# Mutating an antibody Fv against putative ripening-related protein 7

Target, putative ripening-related protein 7 from seed plants: MTVNGFKRGEDGGGAASCDGRFHSDDDLIVALSSRWYAGGKRCGKAIRITAESGRTVRARVVDECDSKGGCRNNIVDSSRAVWKALGLHTDVGEVHITWSDA

Starting Fv, numbered sequentially along each chain: VH: EVQLVESGGGLVQPGGSLRLSCAASEITISDYAMRWVRQAPGKGLEWVSDIYIGGVTDYADSVKGRFSISRDNSKNTMYLQMSDLRAEDTAVYYCARDDMEWARITDVWGQGTTVTVSS VL: DIQMTQSPASLSASVGDRVTISCQASQDIMKYLNWYQHKPGRAPKLLIFDASSLQTGVPSRFSGSGSGTHFTLTISSLQPEDIATYYCLQLLIIELTFGGGTKVEIK

Predicted structure:
Amino acid sequence: MTVNGFKRGEDGGGAASCDGRFHSDDDLIVALSSRWYAGGKRCGKAIRITAESGRTVRARVVDECDSKGGCRNNIVDSSRAVWKALGLHTDVGEVHITWSDA
Amino acid sequence: EVQLVESGGGLVQPGGSLRLSCAASEITISDYAMRWVRQAPGKGLEWVSDIYIGGVTDYADSVKGRFSISRDNSKNTMYLQMSDLRAEDTAVYYCARDDMEWARITDVWGQGTTVTVSS
Amino acid sequence: DIQMTQSPASLSASVGDRVTISCQASQDIMKYLNWYQHKPGRAPKLLIFDASSLQTGVPSRFSGSGSGTHFTLTISSLQPEDIATYYCLQLLIIELTFGGGTKVEIK
Repeated sequence: MTVNGFKRGEDGGGAASCDGRFHSDDDLIVALSSRWYAGGKRCGKAIRITAESGRTVRARVVDECDSKGGCRNNIVDSSRAVWKALGLHTDVGEVHITWSDA
Repeated sequence: EVQLVESGGGLVQPGGSLRLSCAASEITISDYAMRWVRQAPGKGLEWVSDIYIGGVTDYADSVKGRFSISRDNSKNTMYLQMSDLRAEDTAVYYCARDDMEWARITDVWGQGTTVTVSS
Repeated sequence: DIQMTQSPASLSASVGDRVTISCQASQDIMKYLNWYQHKPGRAPKLLIFDASSLQTGVPSRFSGSGSGTHFTLTISSLQPEDIATYYCLQLLIIELTFGGGTKVEIK
């Protein structure tokens, strides 16, 4: 899991791929690696994210973490709100998580 | 109109089992996360369990290993299988639809079914 | 687990009074708090979601405020039909946790 900005002018790039809109970083939202994004089939769907601590949160898929933009496989690129909910500091940059469809 | 109707409540002895049903009309339950919430006599509301669109489940610690949430999409019905029942499981059990939409949560609840665990 | 503490446990007020109910979270839950009204023999009813957003069909005398760890539900002018128990619910972290409830009565 990495950290992404979803507002206009942040490091997340353009508007979210699912809806063509920018989103608040206080929303529980993610961008998924292209394989998991599944061509938009997960758009608007929730995923269940579990940190190593066992702490668990649901987040909505709003965007693609595009491999053409340099996103690796197996990335959940999450808002700052998701990181905070899991009790994680974004300064870590990347952490191991598990996830499932929710 | 969208409706949820619980059934299967009753009197059961400690250590017994009971299956609650939540029949839905005018919604397809496989399109939504679904929830059980209970209220013991003289107590507050308590979250019990969720089942998600993908079939993944979560449980309150108080019921883990004893309760199992499921659904039968062909019957448009959710279930709560309760095993090893205890006096503290005595409650009214509500089913509800949970919908994780930004800006609001859609509010659809059943009227509840009563479970009494008594020796 | 996130603990939710409501205060007061009960209150009595007159019709027309301003009523305020508090909810405290043991950890920062951002805006992810709902308020429910529950009357005996009825299903719970959602009043407020995302701490401050009014649910469709709920009278405008109900309002919510707060973020982080401290939240309030306000009834600007208490009406006889507002006799109920009110619950906050945190929705950020599984397990979902309700507050202990606040019973509101008319004097």

Every structure and outcome here was predicted by a model, not measured in an experiment.

## H:Y52D

With H:Y52D in place, predicted binding stayed about level. In CDR-H2, H:Y52 had packed against target R48, R58 and A102 (H: and L: mark the heavy and light chains; unprefixed residues are the target's). The aspartate kept A102 and formed a salt bridge with R48, while H:R104 gained contacts with L28 and the R58 backbone. These gains may have offset the lost ring. The starting design remained the current lead.

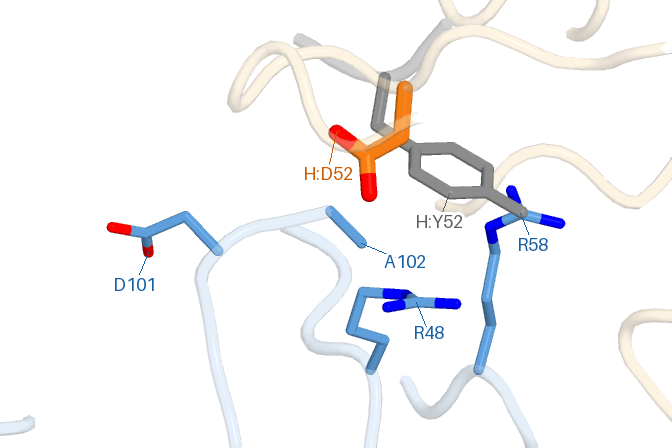
H:Y52D is shown near R48, R58, D101 and A102, with the old side chain gray, the new one orange and target residues blue. Here and below, any dashes link polar atoms that lie close in one sampled model; the text follows the consensus of the predictions, so the two can differ.

## H:A33V + L:D28L

Adopting H:A33V + L:D28L was predicted to weaken binding greatly, and no reliable bound structure emerged. H:A33 in CDR-H1 had only grazed R58, whereas L:D28 in CDR-L1 had packed and formed a salt bridge with K84, on a target helix. Leucine cannot pair with that charge, and valine adds bulk, but the two effects could not be separated.

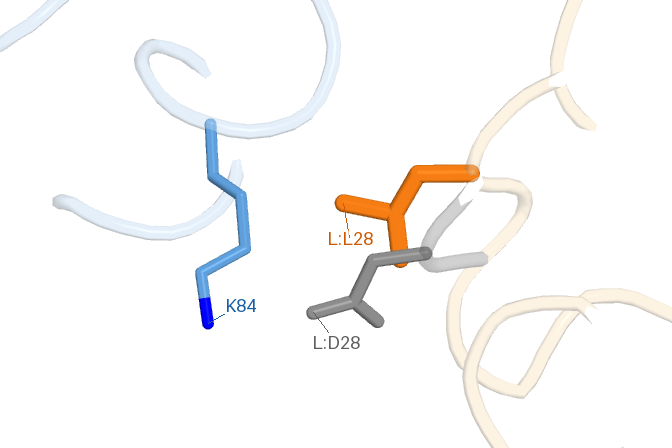
L:D28L is shown beside target K84.

## L:D28G + L:K31S

For L:D28G + L:K31S, modelled binding got far worse, again without a dependable pose. The pair removed the charges behind two CDR-L1 salt bridges, L:D28 to K84 and L:K31 to D27 in a target loop. This suggested that the complementary charges helped position the antibody, although glycine may also have loosened CDR-L1.

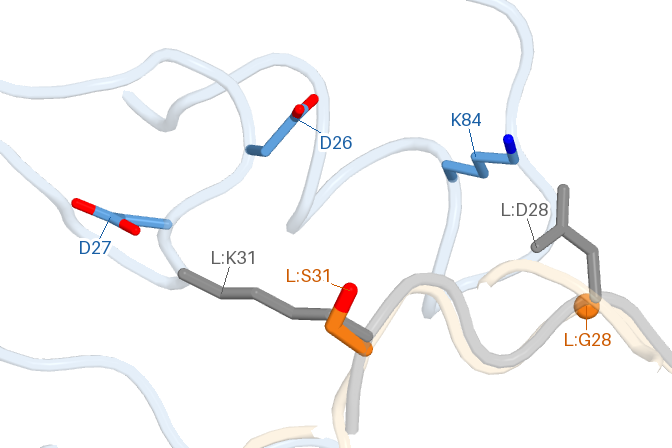
L:D28G + L:K31S is laid onto the earlier design's pose, with target D26, D27 and K84.

## H:Y52S

H:Y52S came out a winner for predicted binding and became the current lead. Serine gave up the tyrosine's packing and only brushed A102, while H:D58 gained a salt bridge with R58. A small, neutral side chain may have left the target's arginines more room to reach acidic partners.

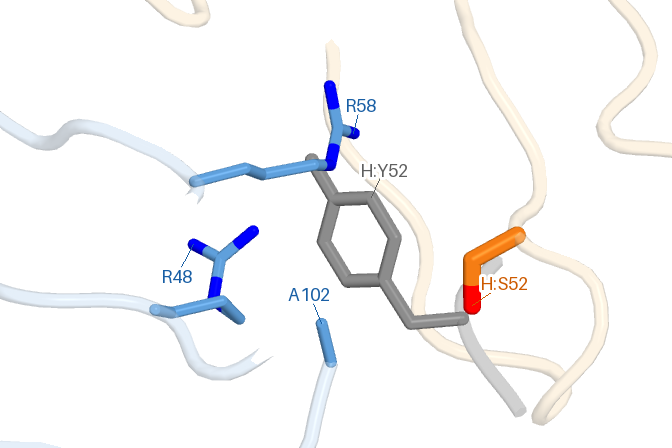
H:Y52S is shown with target R48, R58 and A102.

## L:Y32D

L:Y32D gave a far looser predicted binder than the current lead, with no credible docked structure. L:Y32 in CDR-L1 had packed on L28 and hydrogen-bonded to the backbone of D26 and L28. Aspartate probably lacked the reach for either job, and it brought negative charge toward an already acidic loop.

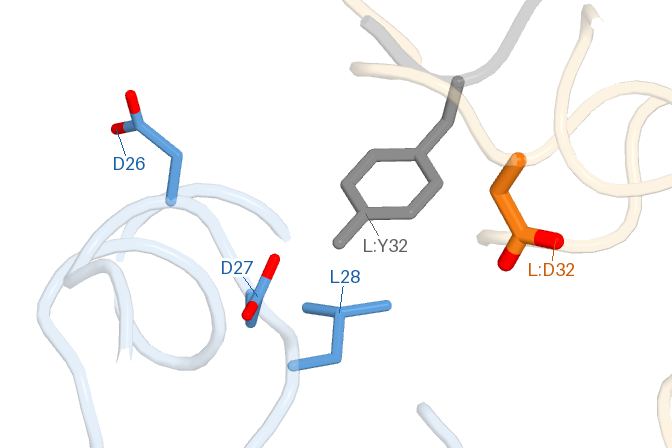
L:Y32D is shown with target D26, D27 and L28.

## H:G54A + H:V56N

With H:G54A + H:V56N in CDR-H2, computed binding hardly moved. Alanine packed on D101 and A102, where glycine had merely skimmed A102. Asparagine retained the valine's contact with R48 but traded packing on A102 for a hydrogen bond to the D101 backbone. Even with a new salt bridge from L:D1 to R55, the variant did not displace the current lead.

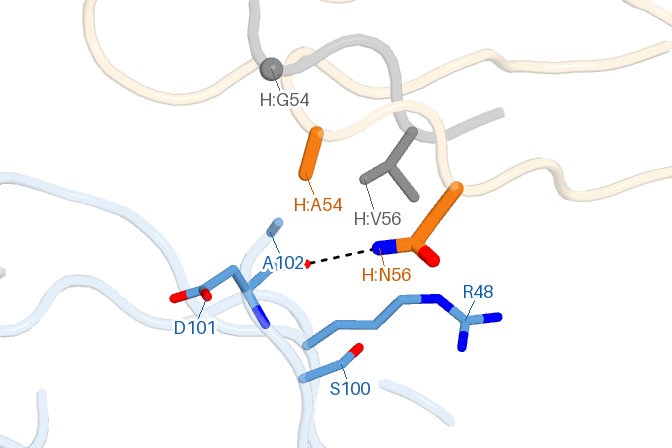
H:G54A + H:V56N is shown with target R48, S100, D101 and A102.

## L:M30I

Once L:M30I was adopted, the target was predicted to be held more tightly. Methionine at this CDR-L1 position had packed on helix residues A81 and K84; isoleucine kept both and added D26. The branched, less flexible side chain seemed to fit better between the target's helix and loop. This variant became the current lead.

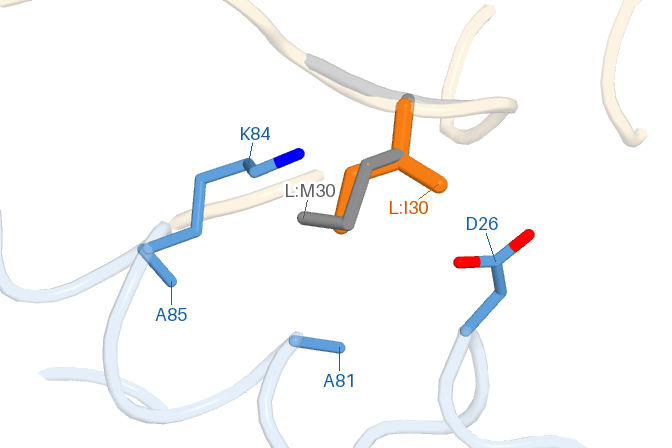
L:M30I is shown with target D26, A81, K84 and A85.

## H:R104G + L:Y32K

As for H:R104G + L:Y32K, predicted binding got worse. Glycine in CDR-H3 lost the arginine's hydrogen bond to the R58 backbone. Lysine still packed on L28 but lacked the tyrosine's backbone hydrogen bonds, and neighboring L:K31 lost its salt bridge with D27. New packing of L:I93 on V57 apparently did not compensate. Either mutation could have caused the decline.

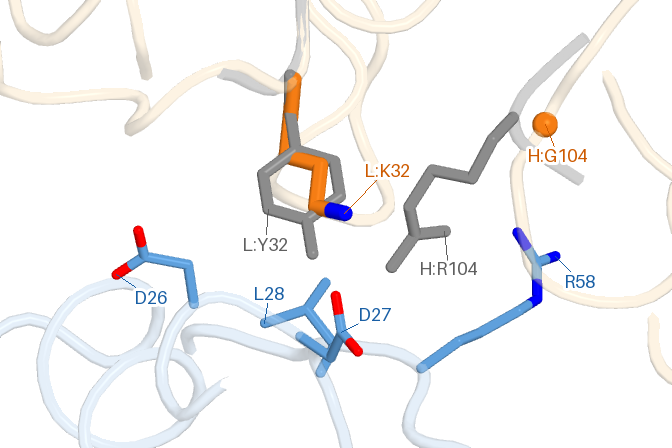
H:R104G + L:Y32K is shown with target D26, D27, L28 and R58.

## L:L92P

L:L92P counted as a loser for modelled binding. Leucine in CDR-L3 had packed on both L28 and A85, and proline kept only A85. Proline also restricts the backbone and lacks an amide hydrogen, so the cost may have come from loop geometry rather than the missing contact.

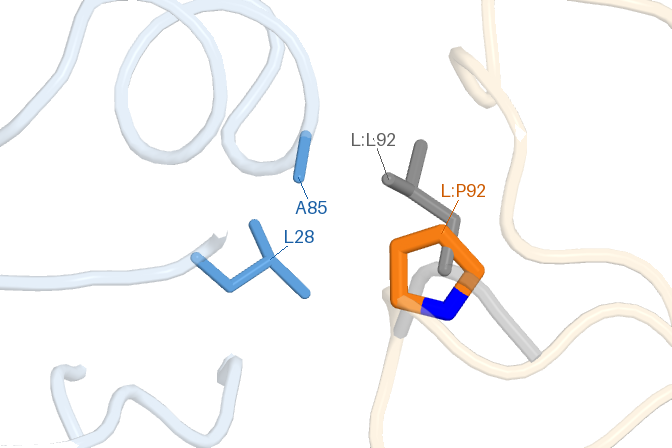
L:L92P is shown with target L28 and A85.

## H:D58E

H:D58E yielded about as tight a predicted binder as the current lead and was not kept. The CDR-H2 aspartate had formed salt bridges with R48 and R58, whereas the longer glutamate paired with and packed on R48 alone. Packing on R48 also passed from H:V56 to L:I94. Either acid seemed acceptable, so the bridge to R58 was probably not essential.

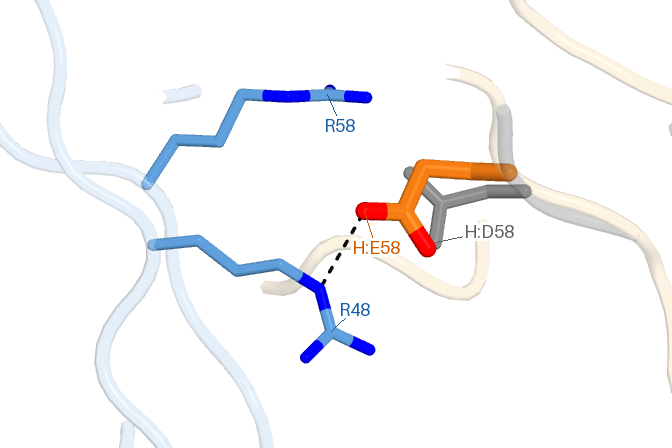
H:D58E is shown with target R48 and R58.

## L:D28Q

With L:D28Q in place, predicted binding fell. Glutamine made only glancing contact with K84, where aspartate had supplied both packing and a salt bridge. Because this mutation came alone, it was direct evidence that the position mattered, and it suggested that polarity could not substitute for negative charge.

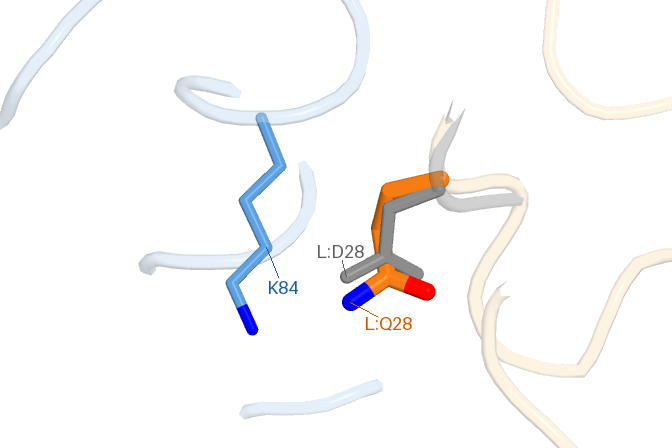
L:D28Q is shown beside target K84.

## L:I30W

Adopting L:I30W was expected to weaken the hold on the target severely, and no trustworthy complex was obtained. Isoleucine had nestled against D26, A81 and K84. The large, rigid indole probably overfilled a space that had accommodated both methionine and isoleucine.

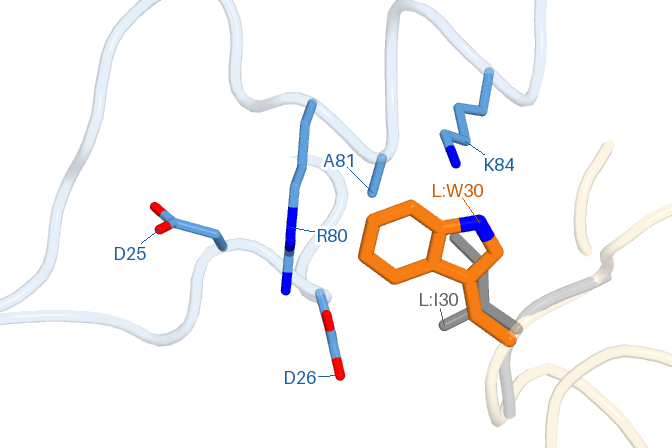
L:I30W is shown with target D25, D26, R80, A81 and K84.

## H:S52F + L:D28Y

When it came to H:S52F + L:D28Y, computed binding got worse. Phenylalanine packed on R58, and H:W102 gained a backbone hydrogen bond to that residue, but H:D58 lost its salt bridge there. Tyrosine packed on K84 without pairing with its charge, and L:I30 lost contact with K84. Both mutations reversed features favored earlier, so neither could be singled out.

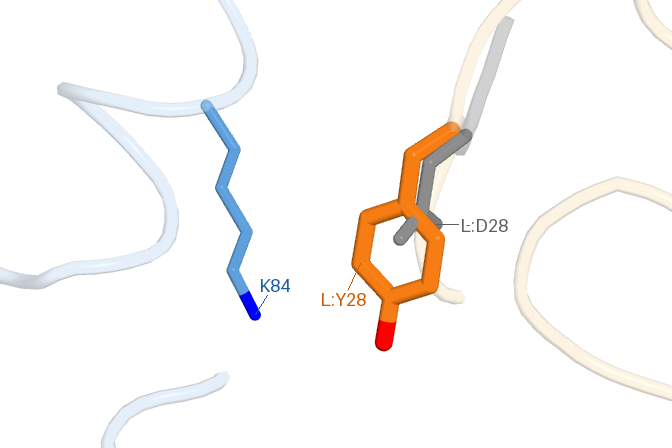
L:D28Y is shown beside target K84.

## L:L92I + L:I94V

L:L92I + L:I94V proved a winner in the predictions and became the current lead. In CDR-L3, L:I92 kept A85 but lost L28, while L:V94 preserved the backbone hydrogen bond with T56 and the packing along strand residues T56, V57 and R58. Elsewhere, H:W102 gained packing on G44, and L:Q27 a hydrogen bond to the K84 backbone.

The pair may have let the Fv settle slightly differently, though neither mutation could be credited alone. Losing L28 was tolerable here, which pointed toward backbone effects as the trouble with proline.

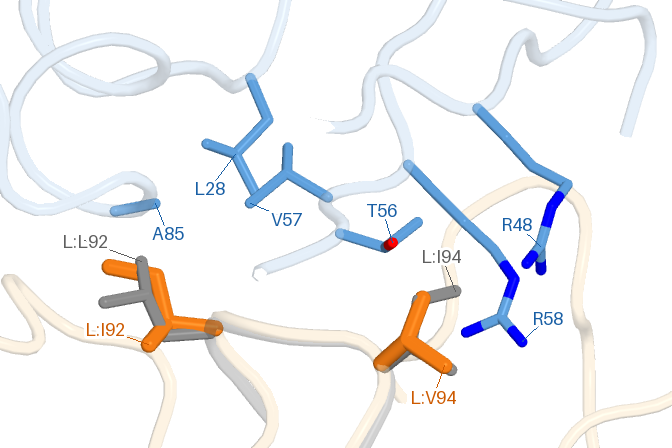
L:L92I + L:I94V is shown with target L28, R48, T56, V57, R58 and A85.

## H:G54A + L:Q27E

H:G54A + L:Q27E produced a binder predicted to be about as tight as the current lead, which stayed in place. Alanine again packed on A102. Glutamate in CDR-L1 turned a hydrogen bond with R55 into a salt bridge but lost the bond to the K84 backbone. Packing also disappeared between H:V56 and A102, H:W102 and G44, and L:I93 and A85, so gains and losses may have cancelled.

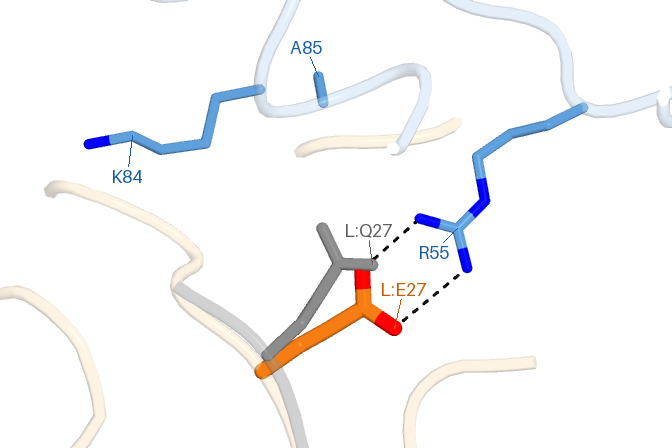
L:Q27E is shown with target R55, K84 and A85.

## H:A103Q

With H:A103Q in place, modelled binding stayed roughly level, and the mutation was not carried forward. Alanine in CDR-H3 had scarcely reached R58, whereas glutamine hydrogen-bonded to it. However, H:W102 lost G44 and L:Q27 lost the K84 backbone, which may have offset the new bond.

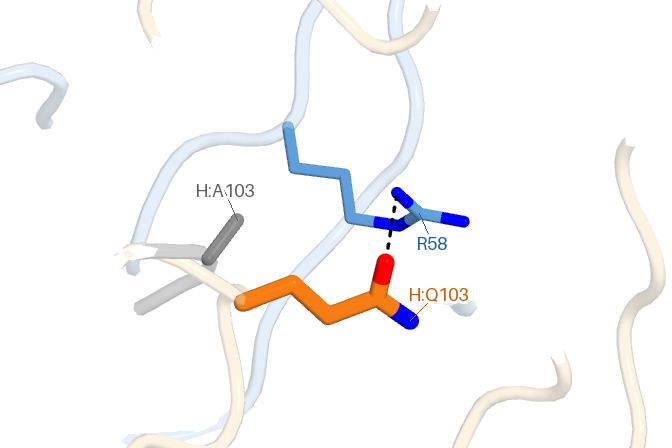
H:A103Q is shown beside target R58.

## L:Y32F + L:V94E

Adopting L:Y32F + L:V94E was predicted to leave the target more weakly held. Phenylalanine kept the packing on L28 but, lacking a hydroxyl, lost the hydrogen bonds to the D26 and L28 backbone. Glutamate retained the valine's contacts, packed on R48 and formed salt bridges with R48 and R58, while H:D58 lost its bridge to R58. The missing hydroxyl was a plausible cause, but so was competition between acids for the same arginines.

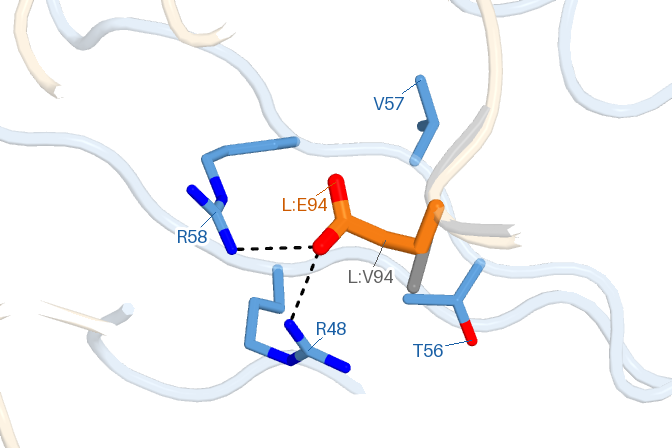
L:V94E is shown with target R48, T56, V57 and R58.

## The final design

The best design carried H:Y52S + L:M30I + L:L92I + L:I94V. Its predicted binding was far better than that of the starting Fv, and its interface was modelled with confidence.

Final sequence: VH: EVQLVESGGGLVQPGGSLRLSCAASEITISDYAMRWVRQAPGKGLEWVSDISIGGVTDYADSVKGRFSISRDNSKNTMYLQMSDLRAEDTAVYYCARDDMEWARITDVWGQGTTVTVSS VL: DIQMTQSPASLSASVGDRVTISCQASQDIIKYLNWYQHKPGRAPKLLIFDASSLQTGVPSRFSGSGSGTHFTLTISSLQPEDIATYYCLQLIIVELTFGGGTKVEIK

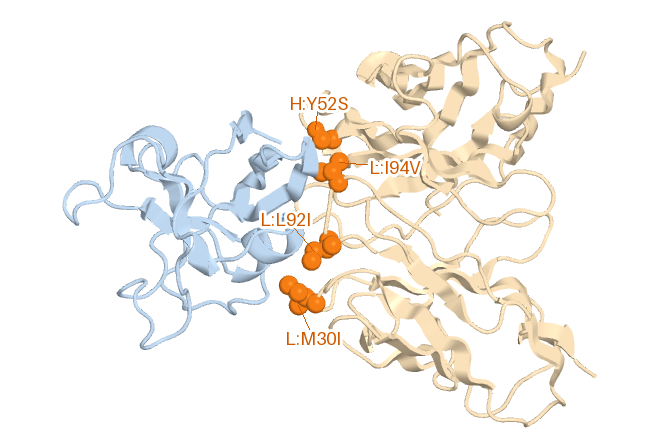
The whole final complex is shown with the target pale blue, the binder pale orange and side chains that differ from the start as orange spheres.

## What this target wants from a binder

The predictions favored a closely fitted CDR-L1 spanning the target's helix and acidic loop. That meant aspartate at L:28 for K84, a compact hydrophobic isoleucine at L:30, and tyrosine at L:32 to pack on L28 and hydrogen-bond to the loop backbone. L:K31 paired with D27, although it was never mutated alone.

In CDR-L3, they favored branched aliphatic side chains, with L:I92 against A85 and L:V94 along T56 to R58, where it also made a backbone hydrogen bond. On the heavy chain, they favored a small serine at H:52 and accepted either acid at H:58 opposite R48. H:D50 also paired with R58, and H:W102 packed on G44 and R60, though neither was varied.

The predictions argued against removing the charge at L:28, placing tryptophan at L:30 or proline at L:92, and replacing L:Y32. Extra salt bridges or hydrogen bonds to the target's arginines did not reliably improve predicted binding, and they often came at the expense of contacts elsewhere.